Tuning a Minibinder Against ATP Synthase Subunit Delta

The starting design is a 63-residue minibinder with three helices, set against a mostly helical face of ATP synthase subunit delta from Betaproteobacteria.

Target sequence: MAELTTVARPYGEAVFRAAVEAGSVAAFGDALFVLGATADDPQAAALLGNPKVTVTEKVAVLSAPAGALAMPVANLLTMLIESGKASLLPFIAEHFAKLQREHEGVVKATITSAMVLSDADKVGLVEALGRKYGKRVEAVVVVDAELIGGARVQIGDDVIHASVRDTLDQMKQALTA

Starting binder: MSEKEEEFYEALEYIGKNVRRMSKEEREEALRILERKFKELDNPSEIEKIAFRVAKRVLRRAQ

Folding the sequences together gives this model.
């Protein structure tokens, strides 16, 4: 797992550079996301390991759910299949997605809360995080009933511990400023 | 390629291009459409079966 992430990084960086040069970062990201999911499919993996299946047929299997691929993505896919490294695709796609978020000025936040957050609380947290980091924040909320009060926010490499009450107080301060 | 196969591949392409930005409601509607288009295929190929399964998985797991 960690070894595959490390090996996948240069591929993700190379295809990301191609995506920037083509002005198609979002489209490359969408394609790679689907290719990664296809490479994890057990029946697709079995076909990839079958020596009687041609490289062209293997490309067709992996590319079918993604549709037409931009040439640098198709070239990467073919090269990975020819070298027996298609299992790297999920890790390449994840690294590409991280580079895309950085390129777009977006940071991902995971909000772990003991209780379900209202839509208003989630929006308030996202806005406060965006102001603090100077970036657009995309948040995923995870409810963990074993968390003793409050919330934990992981954003980039940072971890922030906050109570739900502290978040509401921050919002009240913003409204009165 | 049959008209039904064309429609199925069009659904796959739409999903692949948009799934990372679909709302939960959009993903649920896309899943219903995908299932209908797959059922309309006569004797789907192994590639089509894999594509269908992967597309369902990404629609269920996308944020």

All structures and effects on binding described here come from computational prediction, not from experiment.

The binder holds on in two places. In the loop after helix 1, V19 and R20 rest against target F33, while R20 and R21 form salt bridges with target D30. Along helix 3, I47, I50, A51, V54 and V58 cover a largely nonpolar strip that includes target F33, A37, V61 and P65, and R53 and R57 pair with target D41. Each design below modifies the template, meaning the best design so far. Substitutions are always in the binder.

The first design is G16L/R53A/R57Y. G16 grazes target D30, V34 and P65, and both arginines pair with target D41. Predicted binding is far weaker, and no reliable pose emerges. Removing both positive partners of one aspartate is a plausible cause, although the leucine may contribute.

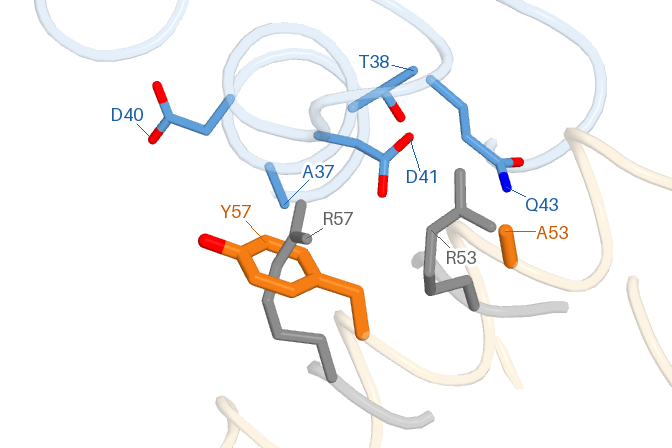
R57Y and R53A near target A37, D41 and Q43, with old side chains gray, new ones orange and target residues blue. Only one of the repeated predictions is pictured each time, with dashes for its possible hydrogen bonds; the discussion ignores those that don't recur across predictions.

R20K/R21M/R53K alters three salt-bridging arginines. R20 also lies against target G29 and F33 and hydrogen-bonds to target Q100 and the A26 backbone. The design greatly underperforms in silico and cannot be placed with confidence. Lysine keeps the charge but probably cannot reproduce the several hydrogen bonds of a guanidinium group, and methionine is uncharged.

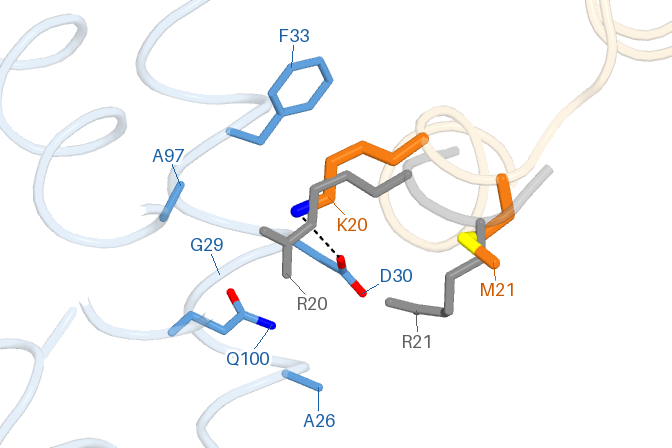
R20K and R21M beside target A26, D30, F33 and Q100.

In R21I/I50Q/R57H, the outgoing arginines pair with target D30 and D41, and I50 contacts target Q43, A44 and V61. Predicted affinity is much lower. With no dependable pose, one can only suspect that weakening both gripping regions at once is too costly.

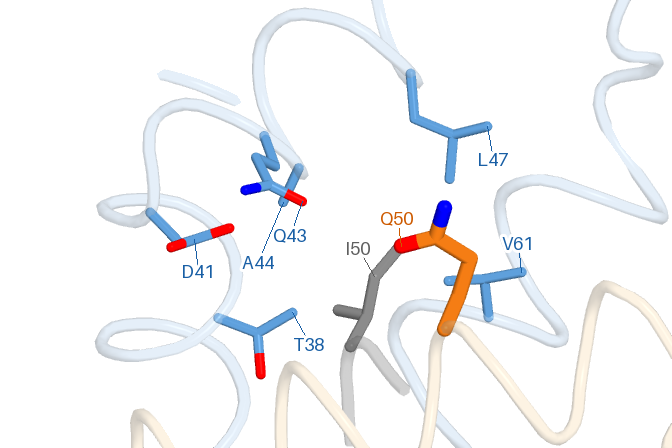
I50Q among target Q43, A44 and V61.

Next comes L12V/K17H/I50V/A51L. L12 and K17 only skim the target, I50 reaches target Q43, A44 and V61, and A51 sits on target P65. The combination is predicted to be strongly deleterious. V12 and L51 both meet target P65, and A62 gains target F33, but V50 hardly reaches the surface and V54 leaves target A37. Looser seating of helix 3 may outweigh the gains.

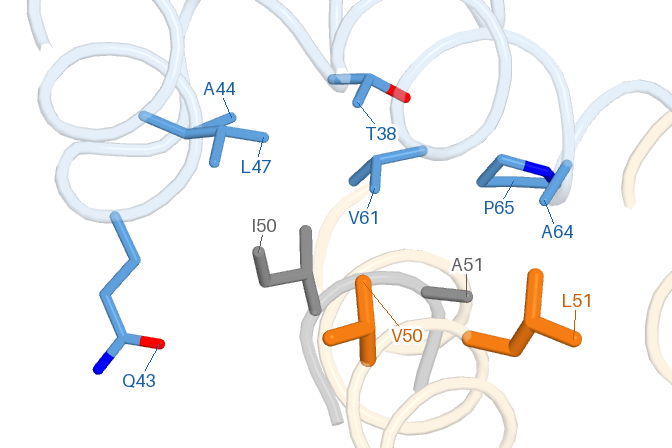
I50V and A51L facing target A44, V61, A64 and P65.

R20Y/V54N/R57M replaces the loop's most connected arginine, a valine nestled among target A37, T38, D41 and P65, and a charged partner of target D41. Predicted binding is much weaker, with no trustworthy pose. Two salt bridges become impossible, and asparagine is probably costly to bury in the valine's place.

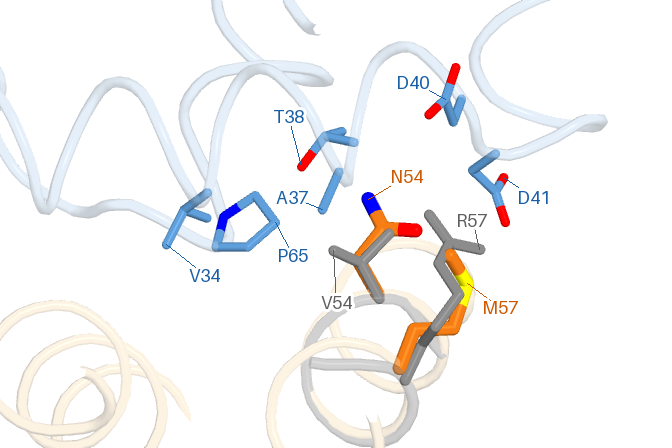
V54N and R57M, laid onto the template's pose, near target A37, D41 and P65.

R20Y/V54H changes the same contacts around target D30 and A37 while keeping R57. It too underperforms by a wide margin in silico and finds no convincing placement. Retaining R57 evidently cannot compensate, which points to R20, V54 or both as important.

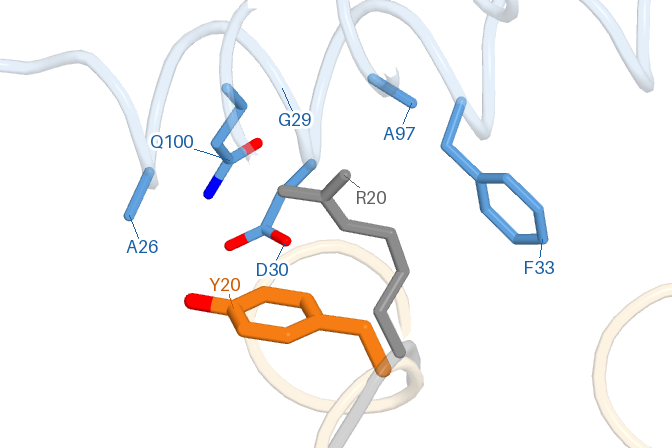
R20Y, laid onto the template's pose, near target D30, F33 and Q100.

In R20Q/E46T/A51N/R53A, the original arginines pair with target D30 and D41, E46 brushes target Q43, and A51 touches target P65. Predicted affinity is far lower, and the pose is uncertain. Loss of charge pairing at both ends of the site is a reasonable explanation.

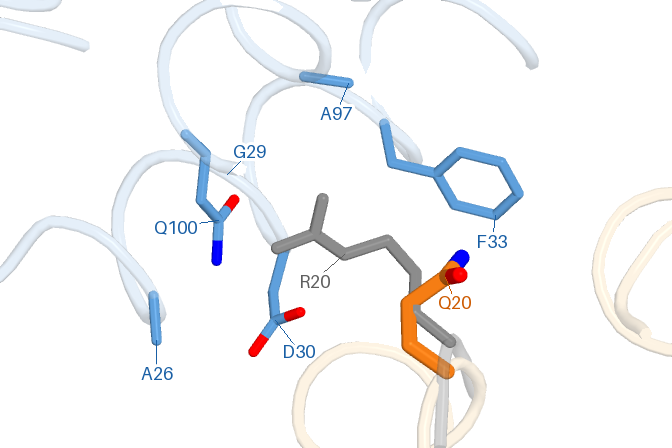
R20Q beside target A26, D30, F33 and Q100.

I47T/A51S, still made on the starting design, puts hydroxyl groups where I47 meets target V61 and A51 meets target P65. This design outperforms the template in silico and takes its place. T47 and S51 keep the same partners, so the contacts do not explain the gain.

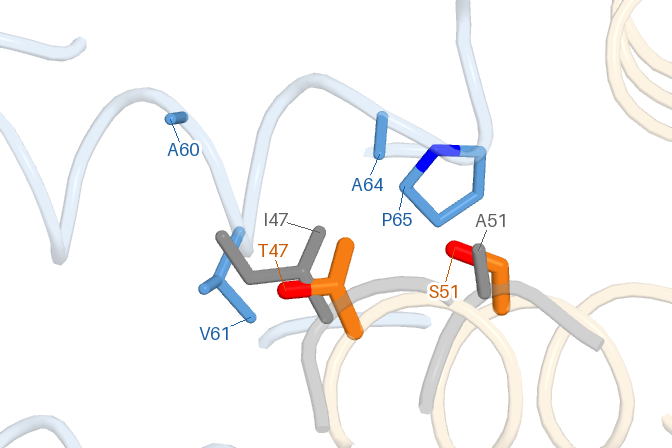
I47T and A51S next to target V61, A64 and P65.

In G16R/K39E/S51A/Q63A, G16 skims target D30 and V34, K39 has no lasting contact, S51 rests on target P65, and Q63 grazes target F33 and V140. Predicted binding is weaker. Yet R16 now lies against target D30, V34 and A66, hydrogen-bonding to the backbone of the last, and A51 keeps target P65. The cost may lie in immobilizing a long side chain or in the other substitutions.

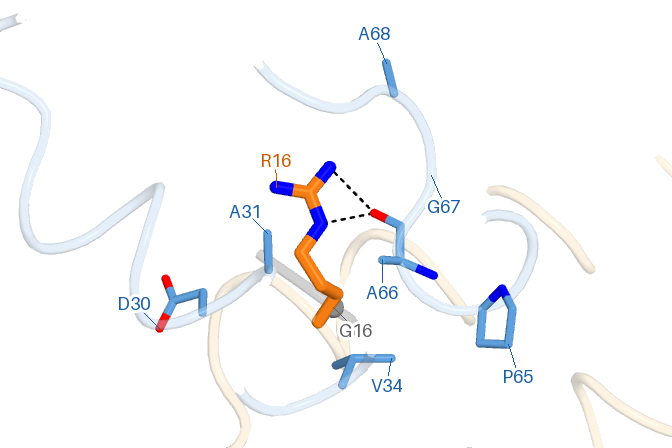
G16R near target D30, V34 and A66.

I50P/Q63K changes an isoleucine resting on target Q43 and A44, along with the loosely engaged final residue. The pair is predicted to be highly deleterious. P50 touches target V61 and R61 pairs with target D40, but S51 loses target P65, and V54 and R57 lose contacts with target A37. Proline, which lacks a backbone hydrogen-bond donor, probably distorts helix 3.

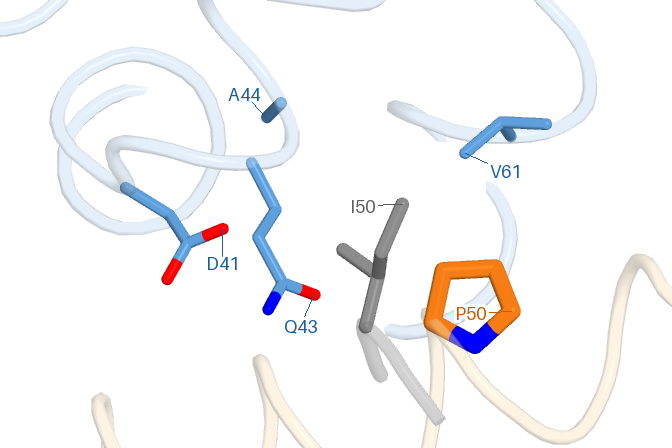
I50P with target Q43, A44 and V61.

L12P/R20Q/V54A affects a light contact with target A64 and P65, the network around target D30, and the packing around target A37. Predicted affinity is much lower, and no clear pose remains. A disrupted helix 1, a lost charge and a cavity at position 54 could each contribute.

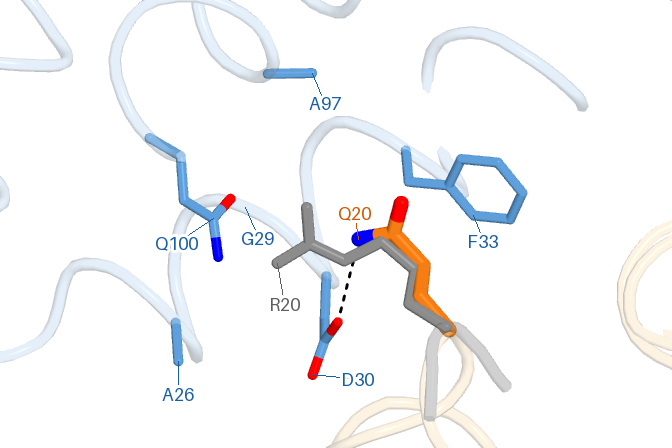
R20Q near target G29, D30, F33 and Q100.

G16N/K39S/K49Q replaces a glycine that just reaches target D30 and V34, plus two lysines without stable target contacts. Predicted binding is stronger, and this becomes the template. N16 lies against target V34 and hydrogen-bonds to the target P65 backbone. R57, V58 and R61 gain packing on target A37, V34 and F33 respectively, while I50, R53 and V54 give up some. The asparagine is the likeliest contributor, since S39 and Q49 stay off the interface, but it is not tested alone.

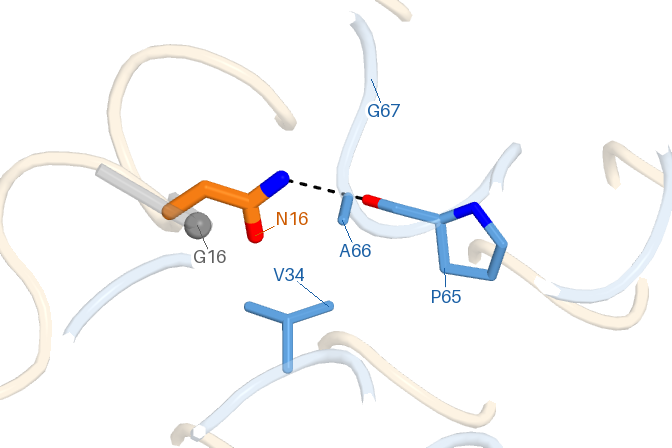
G16N beside target V34, P65 and A66.

In Y9V/V58L, Y9 makes no persistent target contact, while V58 sits on target F33 and V34. The design underperforms severely in silico. L58 additionally reaches target A37, but R57 loses its packing against target A37, D40 and D41. Leucine may crowd its neighbor away, or losing the tyrosine may unsettle the binder's fold.

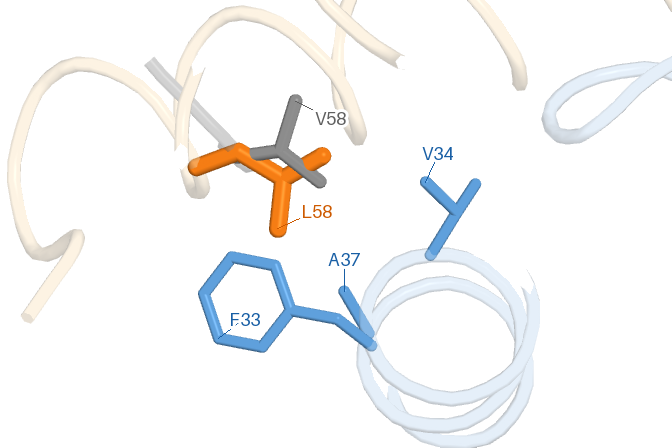
V58L against target F33, V34 and A37.

R20G/R57L removes the arginine spanning target A26, D30, F33 and Q100 and the one lying along target A37, D40 and D41. Predicted affinity is far lower. G20 disengages, and L57 only brushes target A37. V19 and R21 also let go of target F33 and D30, suggesting that R20 helps hold the whole loop in place.

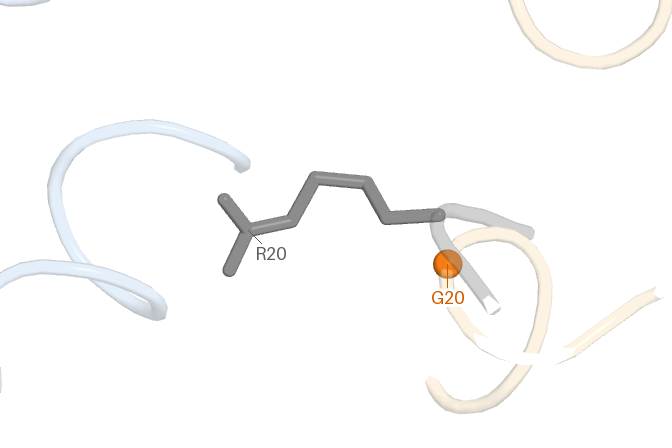
R20G, with the template binder laid onto the new pose.

E46T/V58A shortens a glutamate that now hydrogen-bonds to target Q43 and the valine covering target F33 and V34. Predicted binding is much weaker. T46 scarcely reaches target Q43, and A58 keeps only target F33. Alanine probably underfills this nonpolar patch, though the lost hydrogen bond may matter too.

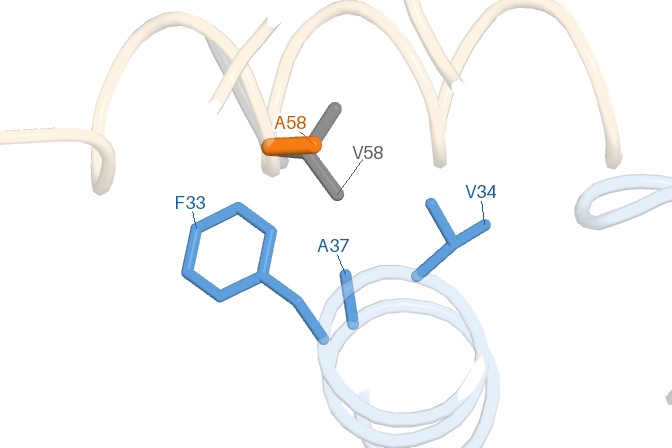
V58A against target F33, V34 and A37.

R20V/S51Q exchanges the arginine at target D30 and the serine on target P65. Together they are predicted to be strongly deleterious. V20 retains only target F33, whereas Q51 keeps target P65 and adds a hydrogen bond to the target A64 backbone. The vanished polar network at position 20 is the more likely cause.

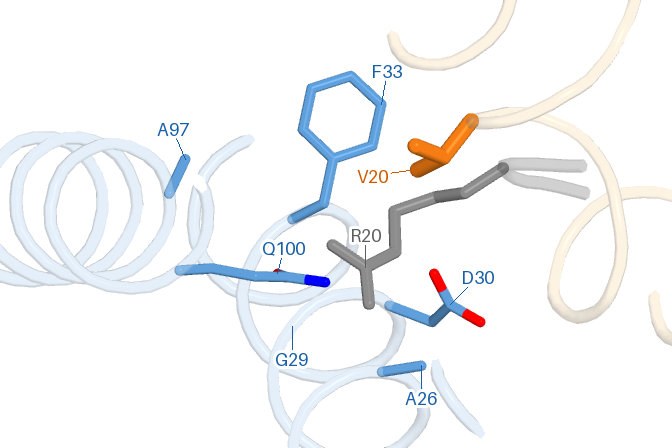
R20V beside target D30, F33 and Q100.

In L12V/E46I/S51Q/A55M, L12 and A55 have no regular partners on the target, E46 hydrogen-bonds to target Q43, and S51 touches target P65. Predicted affinity is higher, and the design becomes the template. V12, Q51 and M55 gather around target P65, with M55 also reaching target V34. Q51 and N16 gain hydrogen bonds to the target backbone at A64 and A66. This closer enclosure seems to outweigh the losses, which include the E46 hydrogen bond and the salt bridge from R57 to target D41.

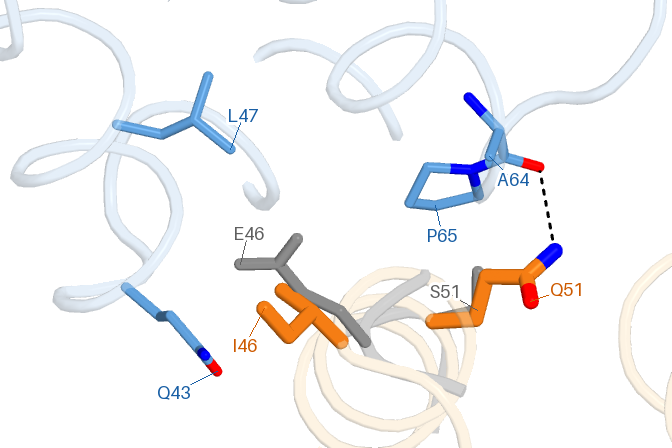
S51Q and E46I near target Q43, A64 and P65.

V19L/R20M changes both loop residues that lie on target F33, including the arginine bonded to target A26, D30 and Q100. The design underperforms in silico. L19 and M20 still touch target F33, but those polar bonds disappear, as does the salt bridge from R21 to target D30. Methionine apparently mimics arginine's nonpolar stem without replacing its charged tip.

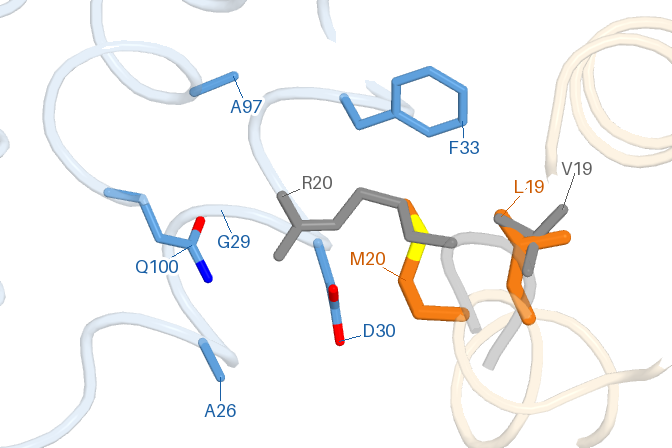
R20M and V19L near target D30, F33 and Q100.

The best design overall therefore carries L12V/G16N/K39S/E46I/I47T/K49Q/A51Q/A55M. Its predicted binding is far stronger than that of the starting design, and its interface is modelled with confidence.

Final binder: MSEKEEEFYEAVEYINKNVRRMSKEEREEALRILERKFSELDNPSITEQIQFRVMKRVLRRAQ

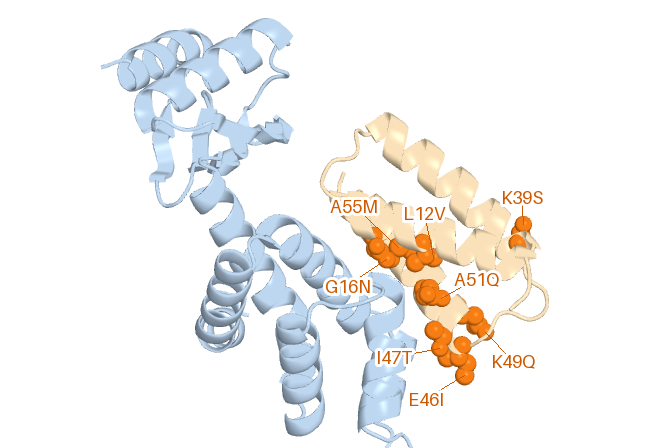
The final complex, with the target pale blue, the binder pale orange and side chains that differ from the start as orange spheres.

The predictions favor a nonpolar center flanked by charge pairs, although every design changes several residues, so individual roles remain inferences. The clearest preference is for arginine at binder position 20, linking target A26, D30, F33 and Q100, with V19 and R21 in support. Every design that replaces it underperforms in silico, even with lysine. At the other edge, R53 and R61 pair with target D41 and D40, and R57 packs alongside. Between them, the favored side chains are isoleucine at binder position 50 and valine at 54 and 58. Around target P65, the predictions favor nonpolar packing from V12 and M55, together with amides at 16 and 51 that hydrogen-bond to exposed target backbone. They argue against stripping the interface arginines, putting proline in a helix, making position 50 or 54 smaller or polar, and changing the size of V58.